# Fitting a nanobody to a glyoxylase-like hydrolase

The surface covered by our nanobody was mostly loops, with a short stretch of helix. It offered a pair of leucines, several acidic side chains, small hydrophobic residues and the valine that ends the chain. It belonged to a glyoxylase-like metal-dependent hydrolase of beta-lactamase superfamily II, from Paenibacillaceae.

Target sequence: MRISEKVYWIGSGLLGMNATDELDCNVYLLDGGSEQAIIDCGTGYGLMNIMEELRRDGFDPESVRYILLTHAHMDHAGGAAAMRELTGARIVASRLSASFLERGDEEAIGLAQAREADVYPSDCRLNACKVDSVVEHGQLMQIGDLTVEVIETPGHSCDMISFFIPDIRTLFCSDNVFVGGRIAAIDTPDFSMDQLFQSLMRLGNLHVERLMPGHLTPVVRNGIVPIRKAVDQFMCGSIPESIV

Starting nanobody: EVQLVESGGGVVQPGGSLRLSCAASGFTFGIFAMYWYRQAAGIERELIAAIGPRGKTKYVDSVKGRFTISRDNSENTMYLQMNSLRAEDTGLYYCARPRRLIFNLWGVDQSKLSWGQGTLVTVSS

Backbone model:
């Protein structure tokens, strides 16, 4: 589903529009014109549904050149190996995400604990995935006509990065912040409220018109408002409401 | 606002059965683990049954084989079927959910839970 000129919402689970597997995060296609990128992969369970949504929007899976991973949690990166094979696209991730994905490190991403808590099926596995490009804070990438800036935004997880496209004032913020200034506070060892606050302050300095979160609805106008609302709550000594 | 409303409590004879319900609203029910606790007079609340978002169950030993926890995610409702009731099952029964998404199905810190108001079960002759 087209949600802005260059951005398509092609995957979403129970916390979004429930268009693919219920456990999937929001998955986006970024249209660079001559080539495309996908942001996150879902769990892998919804992969064929995600590809169907992509085709309905008029794109060819083989035109996807990059898969940009925000972090290695199962609902974001679980489909990475299969999506890489299906599209031929290059996997792009942070150094920490790459180390987890290449080893199939279920403990490091919290999947082992999440299976025990029945969040994921007992047979859910993270397939190890080669990462073709490791990116770092401030790095620029070209995707067709679009320049993508990598921003390190740890807090929800230690490995999280966000992708900002200045030309279209669009931020793929993953699980940093959501509509209404809400956050995703989870009981994992690598969650840090202090880092989340610092990351949100960093994002609050961007000229964001469009906010593309990992769950719930995209914000297609005034996308900076949820970010600043969450920052203002932290500055007043409060904790923003959590979606989970 | 998160709301949990228990119902189905009452007076029953030893060996009898009751079915408790917990109606949930104000959150995405299908992603949370859900819990039944009970509290007898003069005793701390006791975790008796847990059910994961996908239906995985755990029970305290004293209710295994007699109580069945279940959920209907389409109706945002959790249930506790209680069979072969005993006098020691008398108490106030609470449904609960974690305030945050957690990765421990059992042994959750009670201070991190949201609670219903409870429903009274009395087992007496």
């Amino acid at each position: 589903m087209r949600i802005s000129e260059k951005v398509y919402w092609i995957g979403s689970g129970l916390l979004g529009m429930n268009a693919t597997d219920e456990l999937d995060c929001n998955v986006y296609l970024l249209d660079g014109g001559s080539e495309q990128a996908i942001i996150d992969c879902g769990t892998g369970y919804g992969l064929m549904n995600i590809m169907e949504e992509l085709r309905r929007d008029g794109f060819d899976p083989e035109s996807v050149r990059y898969i940009l991973l925000t972090h290695a949690h199962m609902d974001h990166a679980g489909g990475a190996a299969a999506m890489r094979e299906l599209t031929g696209a290059r996997i792009v991730a942070s150094r920490l995400s790459a180390s987890f994905l290449e080893r199939g490190d279920e403990e490091a991403i919290g999947l082992a604990q999440a299976r025990e808590a029945d969040v994921y099926p007992s047979d859910c596995r993270l397939n190890a995935c080669k990462v073709d490009s490791v990116v770092e804070h401030g790095q620029l990438m070209q995707i067709g006509d679009l320049t993508v800036e990598v921003i390190e935004t740890p807090g929800h997880s230690c490995d999280m990065i966000s992708f900002f496209i200045p030309d279209i004032r669009t931020l793929f913020c993953s699980d940093n912040v959501f509509v209404g200034g809400r956050i995703a506070a989870i009981d994992t060892p690598d969650f840090s409220m202090d880092q989340l606050f610092q990351s949100l302050m960093r994002l609050g300095n961007l000229h964001v018109e469009r906010l593309m979160p990992g769950h719930l609805t995209p914000v297609v106008r005034n996308g900076i408002v949820p970010i600043r609302k969450a920052v203002d709550q932290f500055m007043c000594g409060s904790i923003p409401e959590s979606i989970v | 606002e998160v709301q949990l409303v228990e119902s189905g409590g009452g007076v029953v004879q030893p060996g009898g059965s009751l079915r408790l319900s917990c109606a949930a609203s104000g959150f995405t029910f299908g992603i949370f683990a859900m819990y039944w606790y009970r509290q007898a007079a003069g005793i701390e609340r006791e975790l008796i049954a847990a059910i994961g978002p996908r239906g995985k169950t755990k029970y305290v030993d004293s209710v295994k084989g007699r109580f069945t926890i279940s959920r209907d995610n389409s109706e945002n409702t959790m249930y506790l079927q209680m069979n072969s009731l005993r006098a020691e099952d008398t108490g106030l029964y609470y449904c609960a959910r974690p305030r945050r998404l957690i990765f421990n199905l059992w042994g959750v810190d009670q201070s991190k839970l949201s609670w219903g108001q409870g429903t009274l079960v009395t087992v007496s002759s």

None of these binders was made or tested; all structures and outcomes were computed. Numbering ran sequentially along each chain, without an antibody scheme.

At the outset, the binder's CDR1 lay against target L14, L15 and V244. CDR2 made salt bridges and hydrogen bonds with target E22, E116 and D118, while CDR3 covered the helix around A114 and the loop from A185 to T188. Each mutant was built from, and compared with, the best binder so far, which we call the reference.

## 1. I31E

When introduced into this binder, I31E impaired predicted binding. In CDR1, isoleucine had rested on target L15, whereas glutamate lay against L14. Placing a charge beside two leucines was probably unfavorable, and a new salt bridge from binder K112 to target D187 did not compensate. The starting design remained the reference.

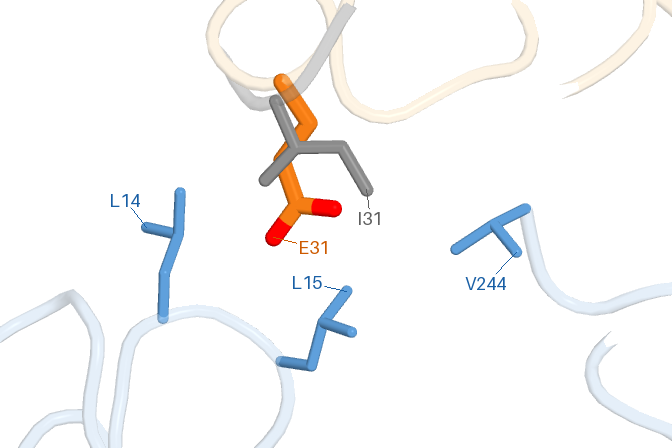
I31E, with the old side chain in gray, the new one in orange, and target L14, L15 and V244 in blue. Here and below, any dashes link polar atoms that lie close in one sampled model; the text counts only contacts that most of the models share.

## 2. I31L/K56E

Swapped into the reference, I31L/K56E severely weakened predicted binding and was dropped. The binder could not be placed reliably, leaving only the old contacts to interpret. In CDR2, K56 had formed a salt bridge with target E116 and lain against D118, so a glutamate there might have been repelled. This mutant alone could not separate the two mutations.

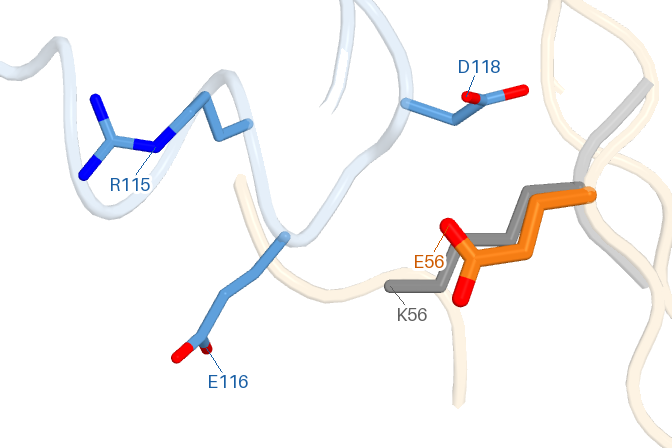
K56E with target R115, E116 and D118.

## 3. I31L

I31L alone appeared inconsequential for predicted binding and was not kept. Leucine preserved the position's hydrophobic character and touched both target L14 and L15. That pointed to the K56E charge reversal as the likely cause of the previous loss.

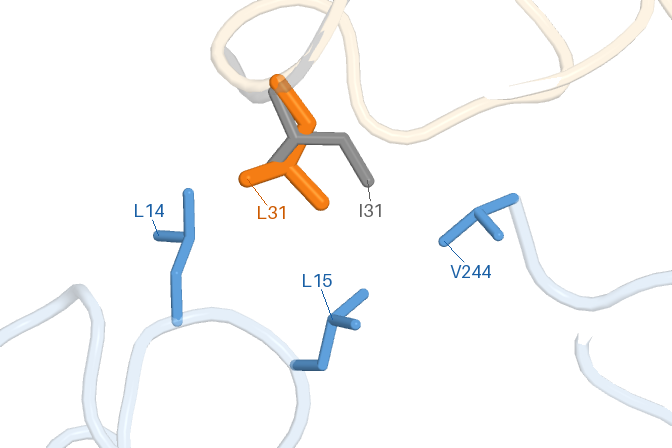
I31L with target L14, L15 and V244.

## 4. F103L

Introduced into CDR3, F103L had essentially no effect on modelled binding. Leucine held on to target Q113 and A114, gave up A117, V119 and T188, and picked up D187. A smaller hydrophobic side chain seemed tolerable against the helix, but the reference kept phenylalanine.

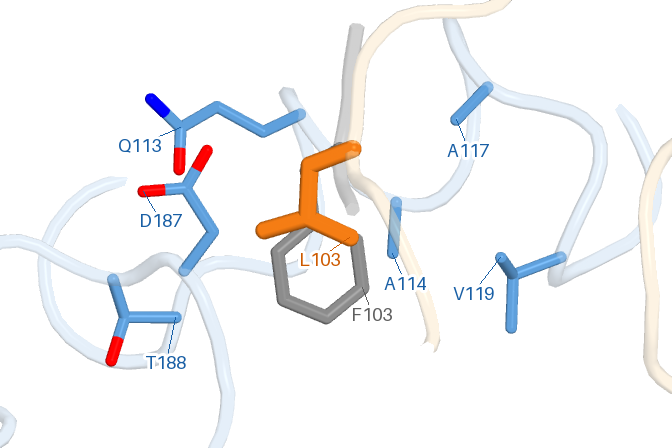
F103L with target Q113, A114, A117, V119, D187 and T188.

## 5. R100G

Placed in the reference, R100G did not appreciably alter predicted binding. This CDR3 arginine had leaned on target A185, while glycine only grazed V244, and binder L101 lost its backbone hydrogen bond to target D187. Arginine apparently contributed little overall, though it stayed in the reference.

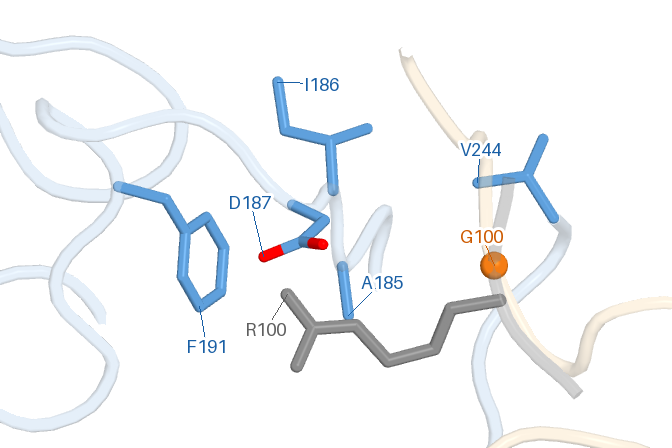
R100G with target A185, I186, D187 and V244.

## 6. I102H

I102H looked neutral for computed binding and was set aside. The CDR3 isoleucine had scarcely reached the target, whereas histidine lay against target D187 and hydrogen-bonded to it. Meanwhile, binder L101 lost contact with target I186, which may have offset the new bond.

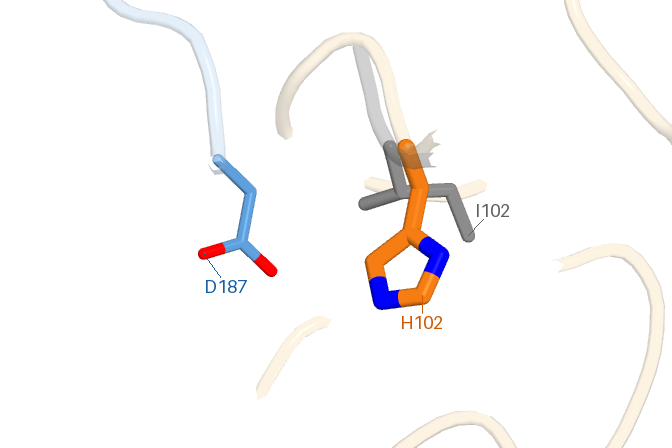
I102H with target D187.

## 7. R100H

When introduced into the binder, R100H improved predicted binding, giving us a new reference. Histidine retained the contact with target A185 and added a hydrogen bond to the backbone of V244, suggesting that a compact side chain fitted better than arginine. Binder L101 slipped off target I186, and binder K112 paired with target D187. That salt bridge had also appeared with I31E and I31L, so it was unlikely to explain the gain alone.

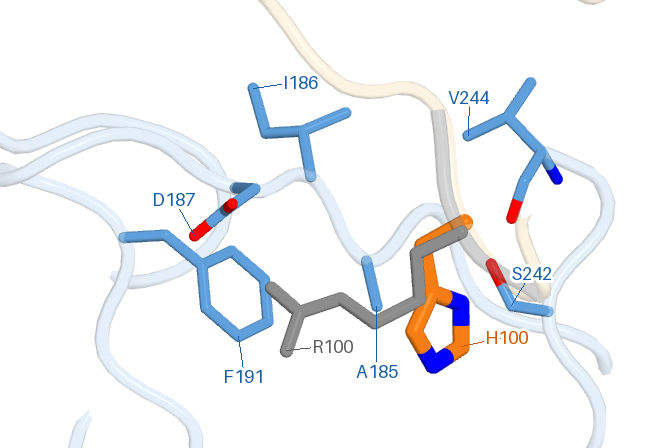
R100H with target A185, I186, D187, S242 and V244.

## 8. L101H/K112R

Swapped into CDR3, L101H/K112R impaired modelled binding and was discarded. Arginine preserved the salt bridge to target D187. Histidine still touched target V244, but the backbone hydrogen bond that leucine had made with D187 was gone. A polar ring may have suited this hydrophobic spot poorly, although neither mutation was examined alone.

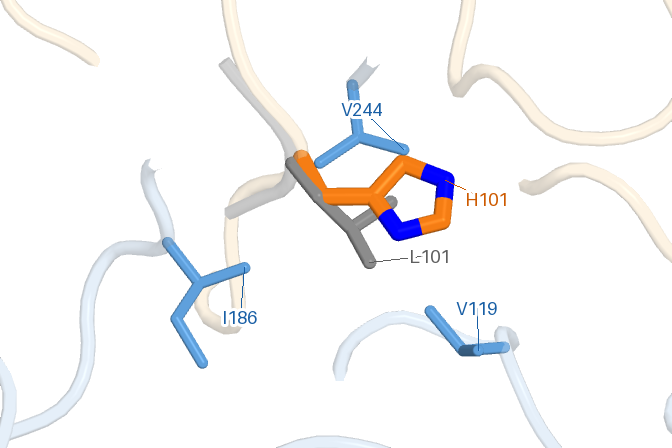
L101H with target V119, I186 and V244.

## 9. N104Q

N104Q appeared beneficial to predicted binding and joined H100 in the reference. Glutamine lengthened this CDR3 side chain by one carbon, yet both amides merely brushed target A117. The contacts did not explain the gain.

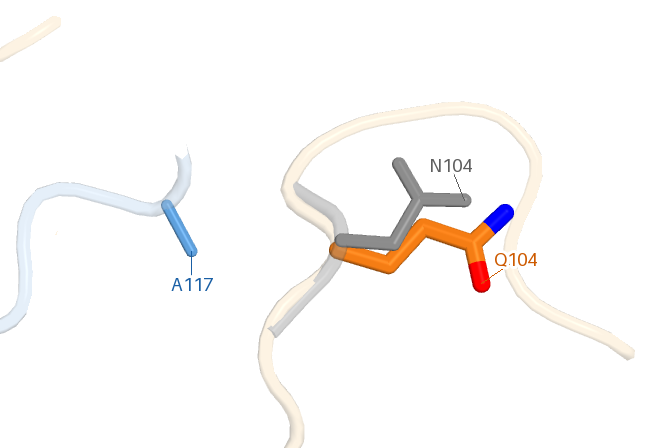
N104Q with target A117.

## 10. H100I/F103Y

Introduced together, H100I/F103Y improved computed binding, and both were carried forward. Isoleucine gave up the hydrogen bond to target V244 but spread from A185 onto I186 and D187. Tyrosine kept the aromatic contacts with target Q113, A114, V119 and T188, and also reached G110. Between them, binder L101 regained target I186 and made a backbone hydrogen bond to V244. Either mutation could have been responsible.

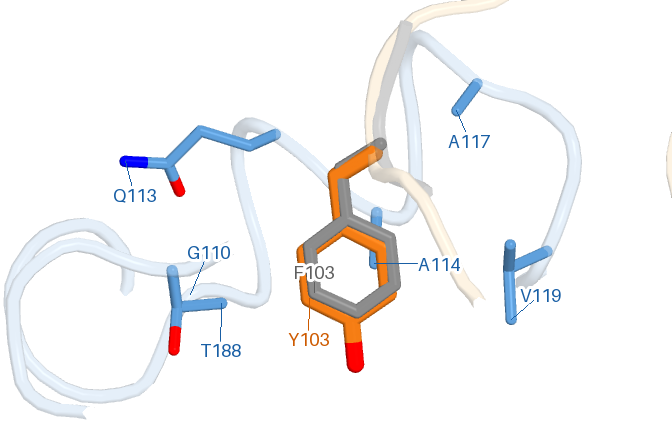
F103Y with target G110, Q113, A114, V119 and T188.

## 11. I100H

Swapped into the reference, the reversion I100H left predicted binding about the same, so isoleucine stayed. Histidine recovered its hydrogen bond to target V244 and surrendered the contacts with I186 and D187, while binder L101 lost its own bond to V244. Since either residue served alongside binder Y103, the preceding gain most likely came from F103Y.

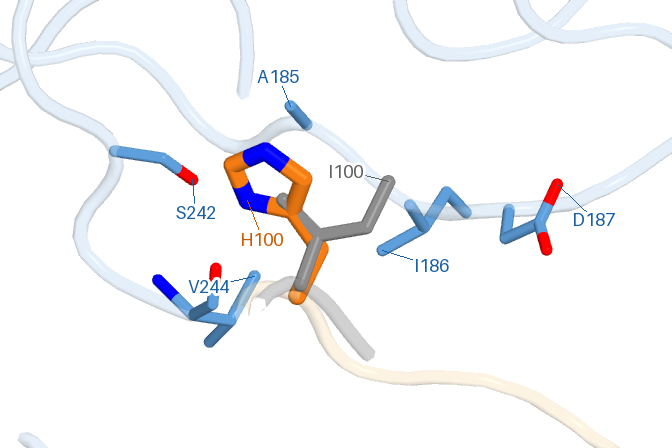
I100H with target A185, I186, D187 and V244.

## 12. Q104I

Q104I seemed to make no difference to modelled binding, and glutamine was retained. Isoleucine, like glutamine, only skimmed target A117. The earlier advantage over asparagine therefore probably did not depend on glutamine's amide group.

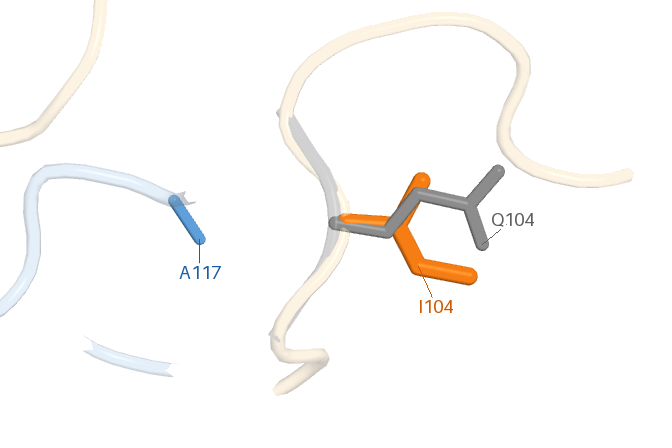
Q104I with target A117.

## 13. G52N

When introduced into CDR2, G52N sharply reduced predicted binding and was rejected. Glycine had sat just within reach of target A117 and D118, and the mutant gave no trustworthy bound structure. Plausibly, the added side chain crowded or reshaped the turn whose backbone gripped target D118.

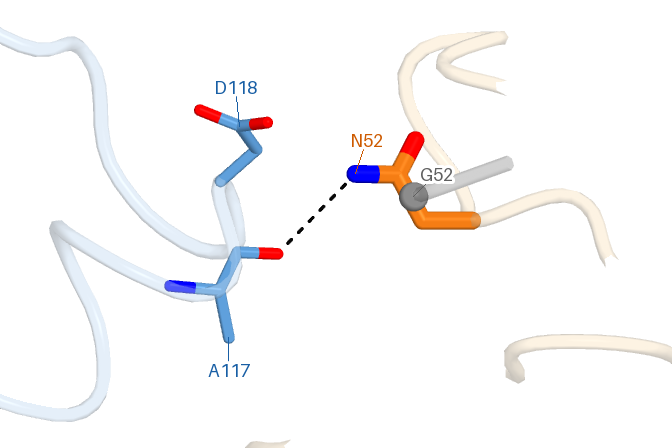
G52N with target A117 and D118.

## 14. F32L

Swapped into CDR1, F32L boosted predicted binding and entered the reference. Leucine rested on target V244 just as phenylalanine had, but its neighbors shifted. Binder I31 traded target V244 for L14, and binder R97 gained a hydrogen bond to the V244 backbone. Binder L101 moved a backbone hydrogen bond from target V244 to A185, while binder I100 left target I186. The smaller side chain may have let the loops settle more favorably.

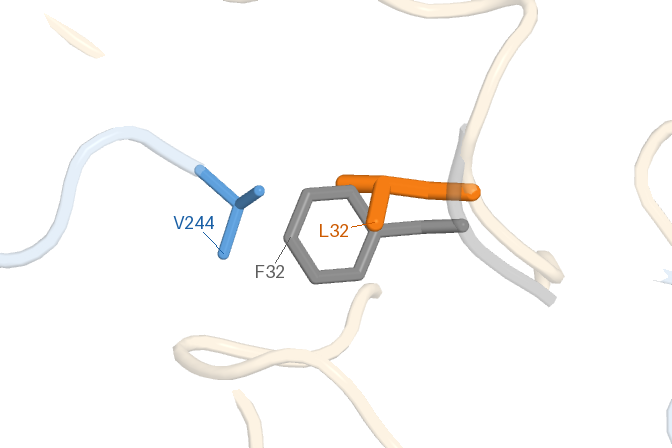
F32L with target V244.

## 15. I100G/Q104I

I100G/Q104I appeared detrimental to predicted binding and was not adopted. Glycine lost isoleucine's packing against target A185 and D187, and binder L101 and Y103 lost target V244 and I186, respectively. Position 104 remained peripheral. Because Q104I had been neutral in an earlier reference, glycine was the likelier cause. This agreed with R100G, where glycine had only matched an arginine that was later improved upon.

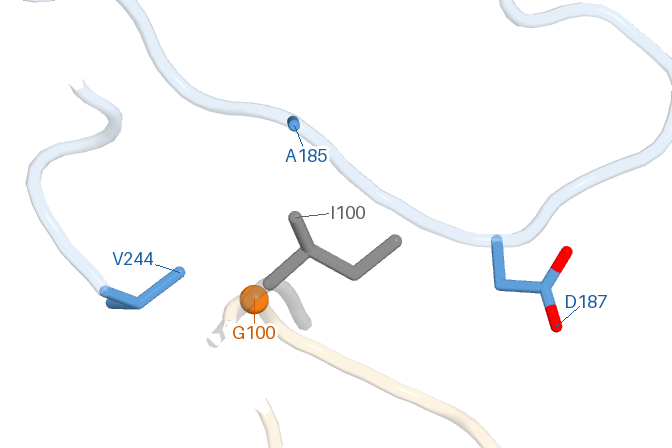
I100G with target A185, D187 and V244.

## What the target asked of a binder

The best design overall came from mutant 14. It carried F32L/R100I/F103Y/N104Q relative to the start, had a confidently modelled interface, and was predicted to bind far better.

Final nanobody: EVQLVESGGGVVQPGGSLRLSCAASGFTFGILAMYWYRQAAGIERELIAAIGPRGKTKYVDSVKGRFTISRDNSENTMYLQMNSLRAEDTGLYYCARPRILIYQLWGVDQSKLSWGQGTLVTVSS

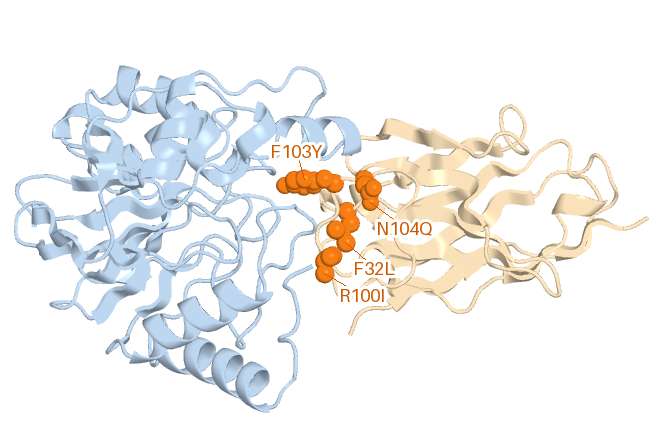
The final complex, with the target in pale blue, the binder in pale orange, and side chains that differ from the start as orange spheres.

In CDR1, the predictions favored hydrophobic side chains: isoleucine or leucine at 31 against target L14 and L15, and leucine over phenylalanine at 32 against V244. In CDR2, they favored keeping G52 and K56 facing the target's acidic E116 and D118. Binder R54, paired with target E22, belonged to that network but was never varied.

In CDR3, they favored isoleucine or histidine at 100 beside target A185, and tyrosine at 103 against the helix. Leucine at 101 supplied hydrophobic contact and backbone hydrogen bonds to the target's A185–D187 loop, with binder R97 and K112 adding polar links to target V244 and D187. At 104, glutamine was preferred to asparagine and isoleucine did about as well, for unclear reasons.

The predictions argued against glutamate at binder position 31, asparagine at 52 and the L101H/K112R pair. By inference from double mutants, they also disfavored reversing the charge at 56 and stripping position 100 down to glycine.